# A helical minibinder for a Streptomyces DUF952 protein

The target was a DUF952 domain-containing protein from Streptomyces. Its binding site consisted of a short, alanine-rich helical stretch and the surrounding loops, which carried both aromatic and charged side chains.

Target sequence: MPEPTPTPDPSLTPTPDPTTPILHLTERVLWDEARARGVYEMSTRGRTLQEEGFVHCSTAAQLPATAATFYADLDDLVVLVIDPALLGVPVRYEAARPGGEEFPHVYGPIPVAAVVEARAWPQA

The binder was a 69-residue miniprotein that addressed this site with three helices.

Starting sequence: QPPTVIERRFPTRESRLLAHAILGKIVRDFEDYTRENPGPEATSSFARHHYEQALRNYRELQRILEAEQ

Here is the predicted structure of the unmutated complex.
């Protein structure tokens, strides 16, 4: 007798704390373009939301490693401070591999209105 | 010749050593994981992208640090 295929348990999907900001490091030119359109649709450097399936984001503690990993050779960066309560799309804290460090992933476009601050990286 | 962006972003030997250590941990953790978990399904496209970017910048910082000796 074959065993039934396990069904994913939605109660195991973490719900983000709505008071904890989500941060996204990006290029200033991409943020300027998003402000003109009303929505941010990129992800990690060189990848779009469509290509990756989510916008890859960080906590404050994770930003230095994200900057060193993806942006060490690129000037004119900004950090978008995102209020997850204003997003209107799912946020999941996920690791790139089992047992790895979890990062917030935003599963959809980020409305510019959800970005409550944009500040230079590194800070002046 | 003007300094590279990496040299400007990490302007001191201390900051270069710290960035190199951070990236080194990412590289070693991925390599250890893939050694213990062989096969193409063990890693996602994003995980490989993360590793490849970390390794590229790790190697550049290593080159800069060695040139300072």
């Amino acid at each position: 007798m074959p065993e039934p295929t396990p069904t994913p348990d939605p109660s195991l999907t973490p719900t983000p704390d709505p008071t904890t900001p989500i941060l996204h490091l990006t290029e200033r030119v991409l943020w300027d373009e998003a402000r003109a359109r009303g929505v941010y649709e990129m992800s990690t450097r060189g990848r779009t939301l469509q290509e990756e399936g989510f916008v890859h984001c960080s906590t404050a503690a994770q930003l230095p490693a994200t900057a060193a990993t993806f942006y060490a050779d690129l000037d004119d960066l900004v950090v978008l401070v995102i209020d997850p309560a204003l997003l209107g799309v799912p946020v999941r804290y996920e690791a790139a591999r089992p047992g790895g460090e979890e990062f917030p992933h935003v599963y959809g476009p980020i409305p510019v209105a959800a970005v409550v601050e944009a500040r230079a990286w590194p800070q002046a | 010749q003007p300094p590279t962006v990496i040299e400007r972003r990490f302007p001191t030997r201390e900051s270069r050593l710290l960035a190199h250590a951070i990236l080194g941990k990412i590289v070693r953790d991925f390599e250890d994981y893939t050694r213990e978990n062989p096969g193409p399904e063990a890693t996602s496209s994003f995980a490989r992208h993360h590793y490849e970017q970390a390794l590229r910048n790790y190697r550049e910082l290593q080159r800069i640090l060695e040139a300072e000796q």

All structures and binding outcomes described here were computed rather than measured. Each variant carried one edit to the binder and was compared with the working design, meaning the best sequence up to that point.

## Around the target helix and its flanking charges

After I26L, the binder showed a loss in predicted affinity relative to the starting design. Ile26, in the binder's second helix, had only grazed target Thr69, and the leucine variant could not be placed on the target with confidence. So light a contact did not explain the loss, and isoleucine stayed.

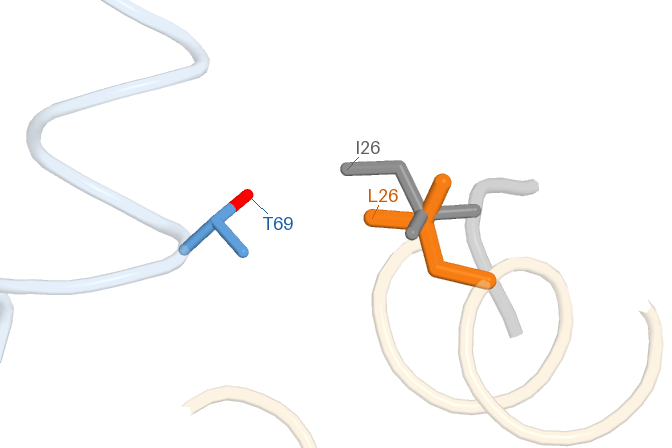
I26L is shown beside target Thr69, with the old side chain gray, the new one orange and target residues blue, as in all the close-ups. Each close-up shows one of several predicted models, with close polar atoms joined by dashes; the discussion ignores those that don't recur across predictions.

With F10Y, recognition of the target was predicted to improve greatly. Phe10, in a binder loop, had rested against target Ala68, whereas tyrosine reached both Ala68 and Ala72. The added hydroxyl group may have let the side chain cover more of this alanine surface, although no hydrogen bond to the target was seen. F10Y entered the working design.

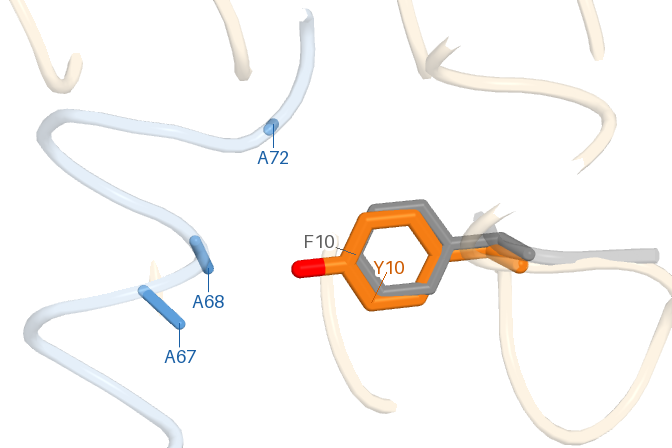
F10Y is shown with target Ala67, Ala68 and Ala72.

When D29S was introduced, modelled binding declined. Asp29, in the second binder helix, had formed a salt bridge with target Arg97, and serine replaced it with a hydrogen bond. A neutral hydroxyl was probably a poorer partner than a carboxylate for the positive guanidinium group. Aspartate was kept.

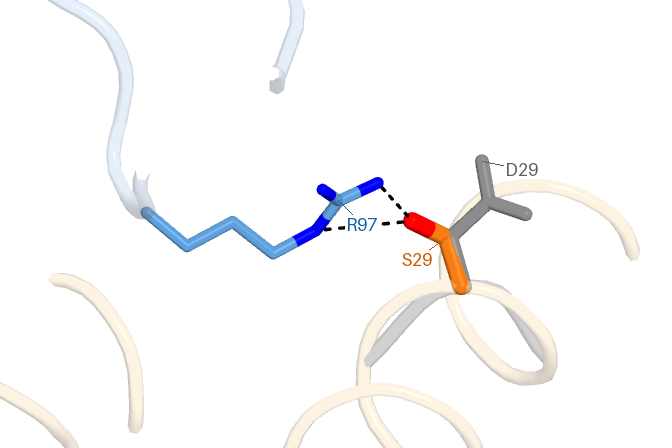
D29S is shown with target Arg97.

The verdict on A54H was a sharply diminished predicted affinity. Ala54, in the third binder helix, had lain just within reach of target Thr69, and the histidine variant yielded no reliable complex. An imidazole ring may have needed more room than the methyl group had occupied. The edit was dropped.

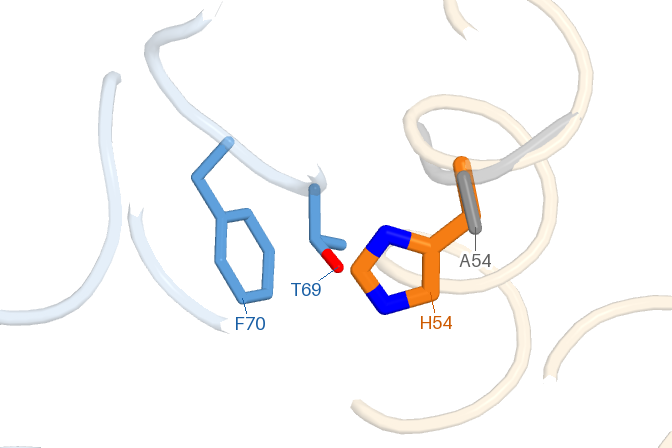
The A54H variant is laid onto the earlier design's pose, beside target Thr69 and Phe70.

For the R9M variant, binding was expected to deteriorate severely. Arg9, in the first binder helix, had hydrogen-bonded to the target backbone at Tyr71 and Leu74, paired with Asp75 and leaned against Pro122. Methionine offered a long, flexible chain but neither charge nor hydrogen-bond donors, a likely reason that no convincing bound arrangement emerged. Arginine remained.

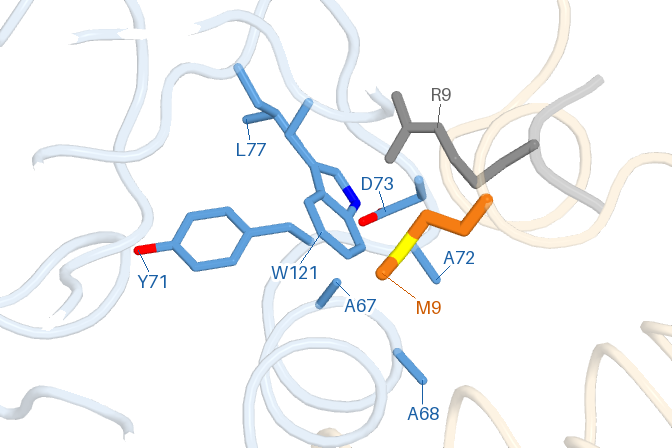
The R9M variant is laid onto the earlier design's pose, among target residues including Tyr71, Ala72, Leu77 and Trp121.

It was A54T that came next, and the result was a far looser binder by prediction. Alanine's slight contact with target Thr69 gave way to an uncertain placement of the whole binder. Threonine is much smaller than histidine, so the result suggested that even a modest, branched addition was too much here. Alanine was again kept.

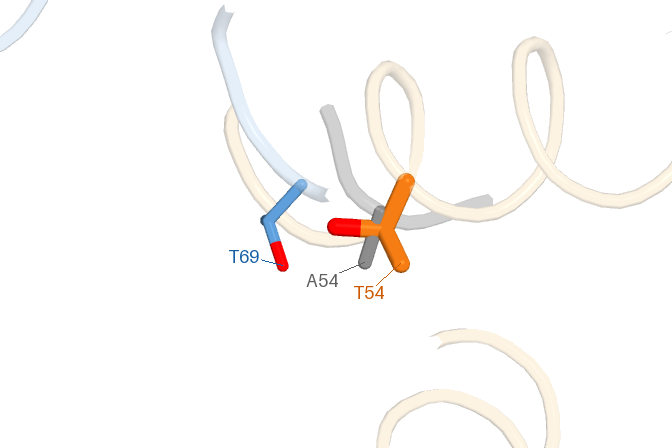
A54T is shown with target Thr69.

After I26E, the binder showed roughly the same computed affinity as the working design. Glutamate exchanged isoleucine's glancing contact with target Thr69 for a hydrogen bond, whose benefit may have been offset by the cost of stripping water from a carboxylate. Since leucine had fared worse, hydrophobicity alone did not seem to govern this position. The edit was not carried forward.

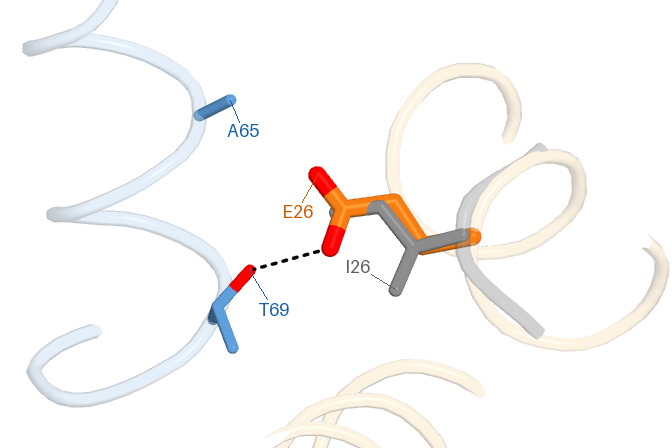
I26E is shown with target Ala65 and Thr69.

## Contacts from the binder's third and first helices

With F46Y, predicted recognition of the target deteriorated. Phe46, in the third binder helix, had nestled among target Thr44, Glu52, Phe54, His56, Phe70 and Ala96, while tyrosine retained only Glu52 and Ala96. The same added hydroxyl that had helped at binder position 10 apparently kept this more enclosed ring from seating fully. Phenylalanine stayed.

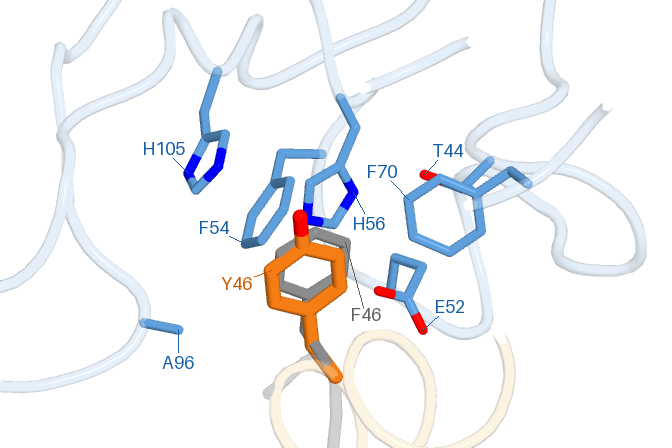
F46Y is shown among target Thr44, Glu52, Phe54, His56, Phe70, Ala96 and His105.

When H50V was introduced, modelled binding improved. His50, in the third binder helix, had touched target Thr69 and Phe70. Valine touched only Phe70, and binder Tyr10 also lost its contact with target Ala68. Added contacts therefore could not explain the gain, but a compact, nonpolar group may have suited the phenyl ring better than a polar imidazole did. H50V joined the working design.

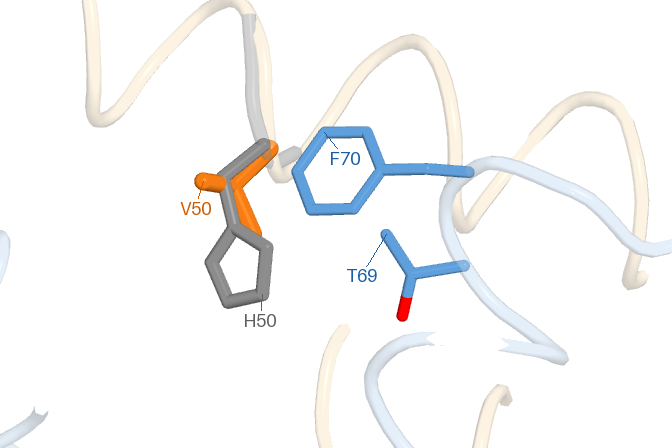
H50V is shown with target Thr69 and Phe70.

The outcome for A54L was a greatly diminished computed affinity. The binder shifted, so that position 54 met target Val89 instead of Thr69. Binder Tyr10, Ile22 and His49 parted from target Ala72, Ala65 and Phe70, respectively. As with histidine and threonine, extra bulk seemed incompatible with the original fit, even when it was purely nonpolar. The edit was discarded.

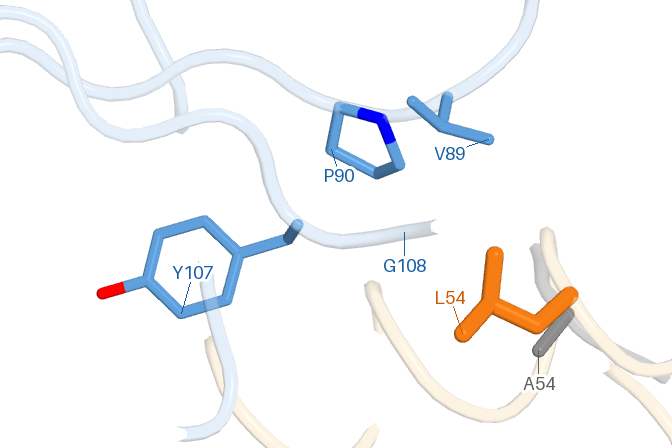
A54L is shown with the old binder laid onto the new pose, near target Val89, Pro90, Tyr107 and Gly108.

For the R9L variant, binding was predicted to weaken drastically. Leucine could reproduce neither arginine's hydrogen bond to the backbone of target Leu74 nor its salt bridge with Asp75, and the complex could not be modelled confidently. Together with R9M, this suggested that nonpolar bulk was no substitute for those polar interactions. Arginine was retained.

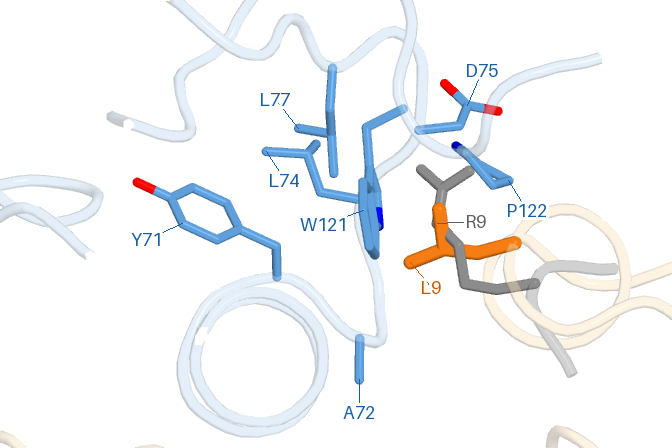
R9L is shown with target residues including Tyr71, Leu74, Asp75 and Pro122.

It was I6L that was evaluated next, and the binder was predicted to be about as tight as the working design. Ile6, in the first binder helix, had contacted target Ala72 and Asp73, whereas leucine met only Ala72. Binder Tyr10 meanwhile switched from target Ala72 to Ala68. The interface appeared to absorb this rearrangement, and the edit was not adopted.

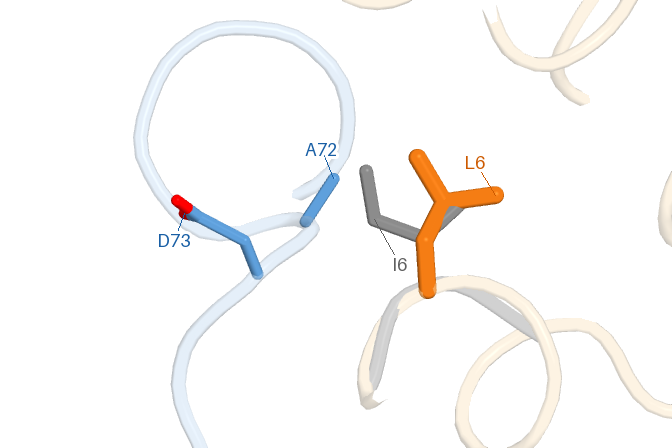
I6L is shown with target Ala72 and Asp73.

After Q53S, the binder showed a gain in predicted affinity. Both glutamine and serine, in the third binder helix, lay against target Thr69 and Phe70, so the contacts did not account for the difference. A shorter side chain may have fitted with less crowding or surrendered less freedom on binding. Q53S was carried forward.

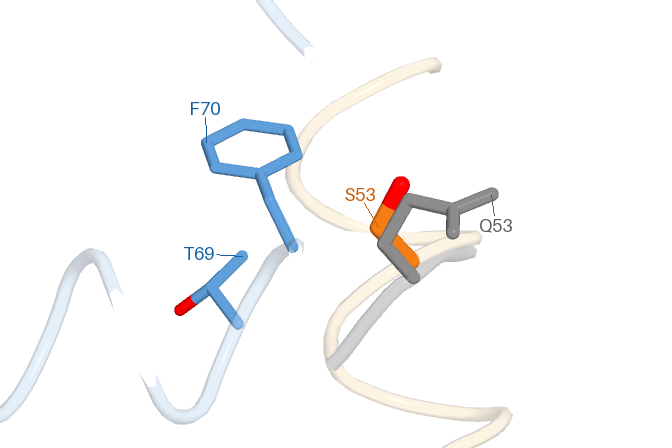
Q53S is shown with target Thr69 and Phe70.

## The target's arginine loops and neighboring nonpolar surfaces

With D29E, recognition was expected to continue essentially unaltered. Glutamate preserved the salt bridge to target Arg97, although binder Val50 lost touch with target Phe70. Read alongside D29S, this implied that negative charge mattered more here than side-chain length. The working design kept aspartate.

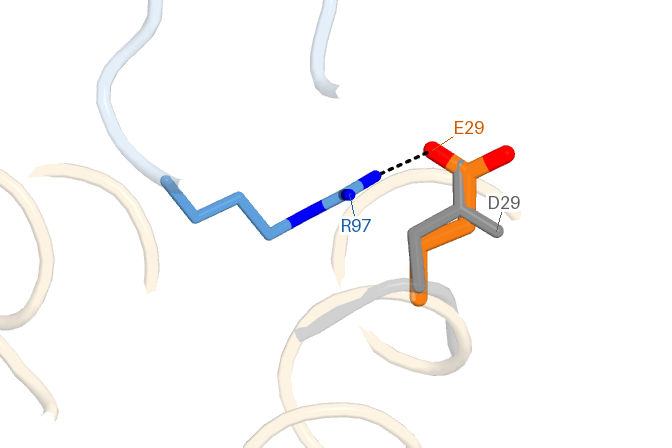
D29E is shown with target Arg97.

When S45Q was introduced, computed binding held about steady. Ser45, in the third binder helix, had hydrogen-bonded to target Arg47, while glutamine made no lasting contact with the target. That bond probably contributed little, as often happens when water can satisfy both partners. Serine was left in place.

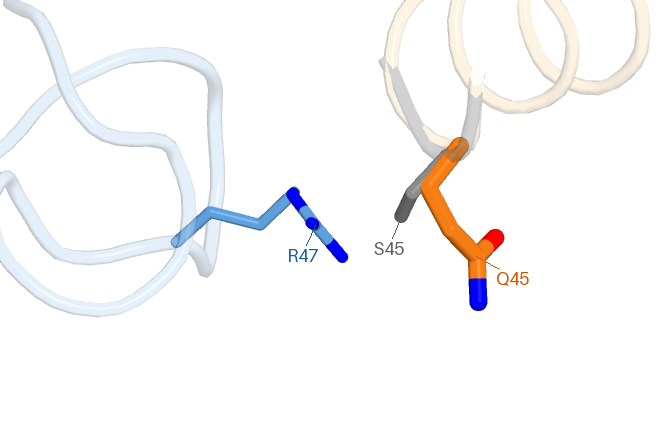
S45Q is shown with target Arg47.

The result of L23A was a steep fall in predicted affinity. Leu23, in the second binder helix, had covered target Ala68 and Thr69, and alanine found no consistent partner. Binder Arg9, Tyr10 and Ile22 also lost their respective contacts with target Pro122, Ala72 and Ala65. New contacts from binder Ser45, Phe46 and Glu52 to target Glu52, Phe70 and Arg47, in that order, did not compensate. Leucine appeared to brace its side of the interface and was kept.

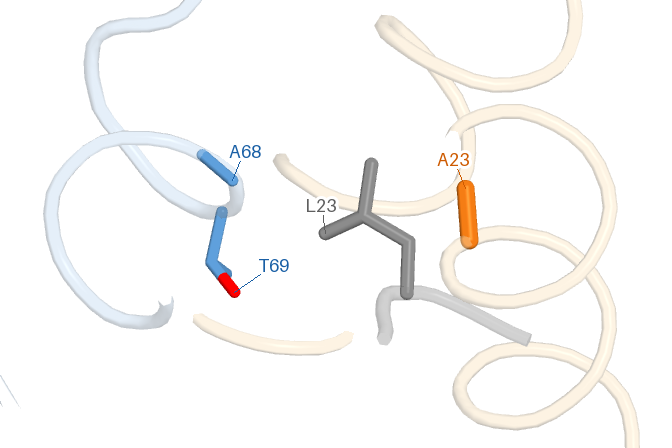
L23A is shown with target Ala68 and Thr69.

For the H49W variant, modelled binding deteriorated. His49, in the third binder helix, had sat against target Thr44, Arg47 and Phe70 and hydrogen-bonded to Thr44. Tryptophan kept these neighbors and added Arg45, but lost the hydrogen bond. Binder Asp29 also lost its salt bridge to target Arg97, Tyr33 its contact with target Pro98, and Ser45 its bond to target Arg47. The larger ring seemed to disturb more than it added, and the edit was dropped.

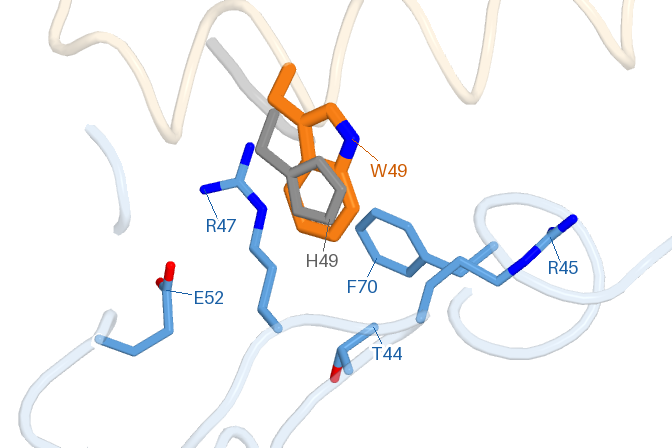
H49W is shown with target Thr44, Arg45, Arg47, Glu52 and Phe70.

It was I22V that followed, giving a binder predicted to be about as tight as the working design. Valine, like isoleucine, reached target Ala65 from the second binder helix, so the extra carbon appeared dispensable. With no clear gain, the edit was not adopted.

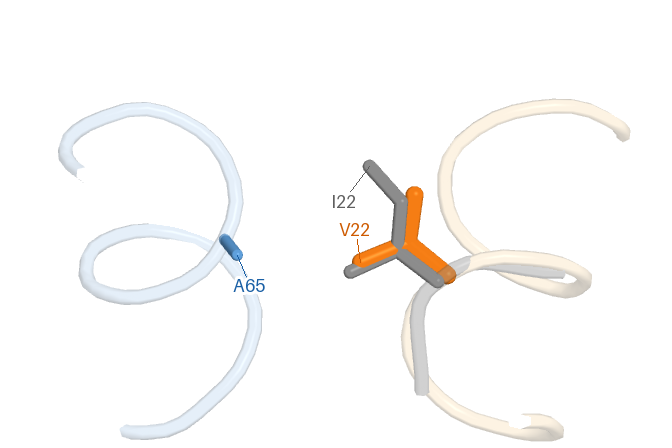
I22V is shown with target Ala65.

After F46N, the binder showed a loss in computed affinity. Binder Phe46 had fitted against target Glu52, Phe54, His56 and Ala96, whereas asparagine merely brushed Arg47, Glu52, Phe54 and Ala96. Binder His49 lost its hydrogen bond to target Thr44, although Tyr10 regained target Ala68 and binder Ser44 bonded to the backbone of target Ala96. The small, polar amide probably left the pocket underfilled. Phenylalanine was retained.

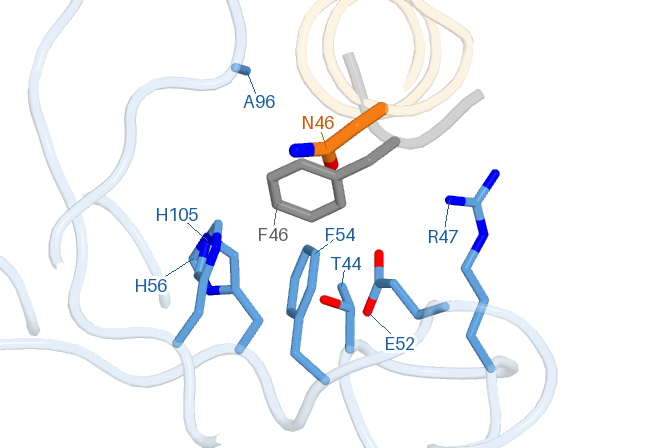
F46N is shown with target residues including Arg47, Glu52, Phe54, His56 and Ala96.

## The interface as a whole

The best design combined F10Y, H50V and Q53S. It was predicted to bind far better than the starting design, and its interface was modelled with confidence.

Final sequence: QPPTVIERRYPTRESRLLAHAILGKIVRDFEDYTRENPGPEATSSFARHVYESALRNYRELQRILEAEQ

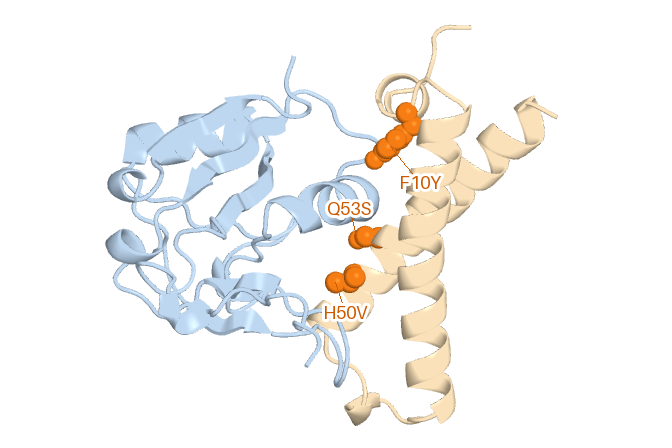
The final complex is shown with the target pale blue, the binder pale orange and the side chains changed by F10Y, H50V and Q53S as orange spheres.

The predictions favored a binder that fitted closely along the target surface from Ala65 to Ala72. On the binder, this meant a substantial aliphatic side chain at position 23, tyrosine at 10, and compact residues facing target Thr69 and Phe70: valine at 50, serine at 53 and alanine at 54. Around that center, they favored arginine at 9 to engage the target backbone near Leu74, an acidic residue at 29 opposite target Arg97, phenylalanine at 46 in the pocket beside target Phe54 and His56, and histidine at 49 beside target Thr44.

Binder positions 6 and 22 tolerated the conservative aliphatic edits tried, 45 tolerated glutamine, and 26 accepted glutamate but not leucine. The predictions weighed most heavily against enlarging Ala54, making Arg9 nonpolar or truncating Leu23. They also disfavored removing the charge at 29, adding polarity at 46 and placing tryptophan at 49.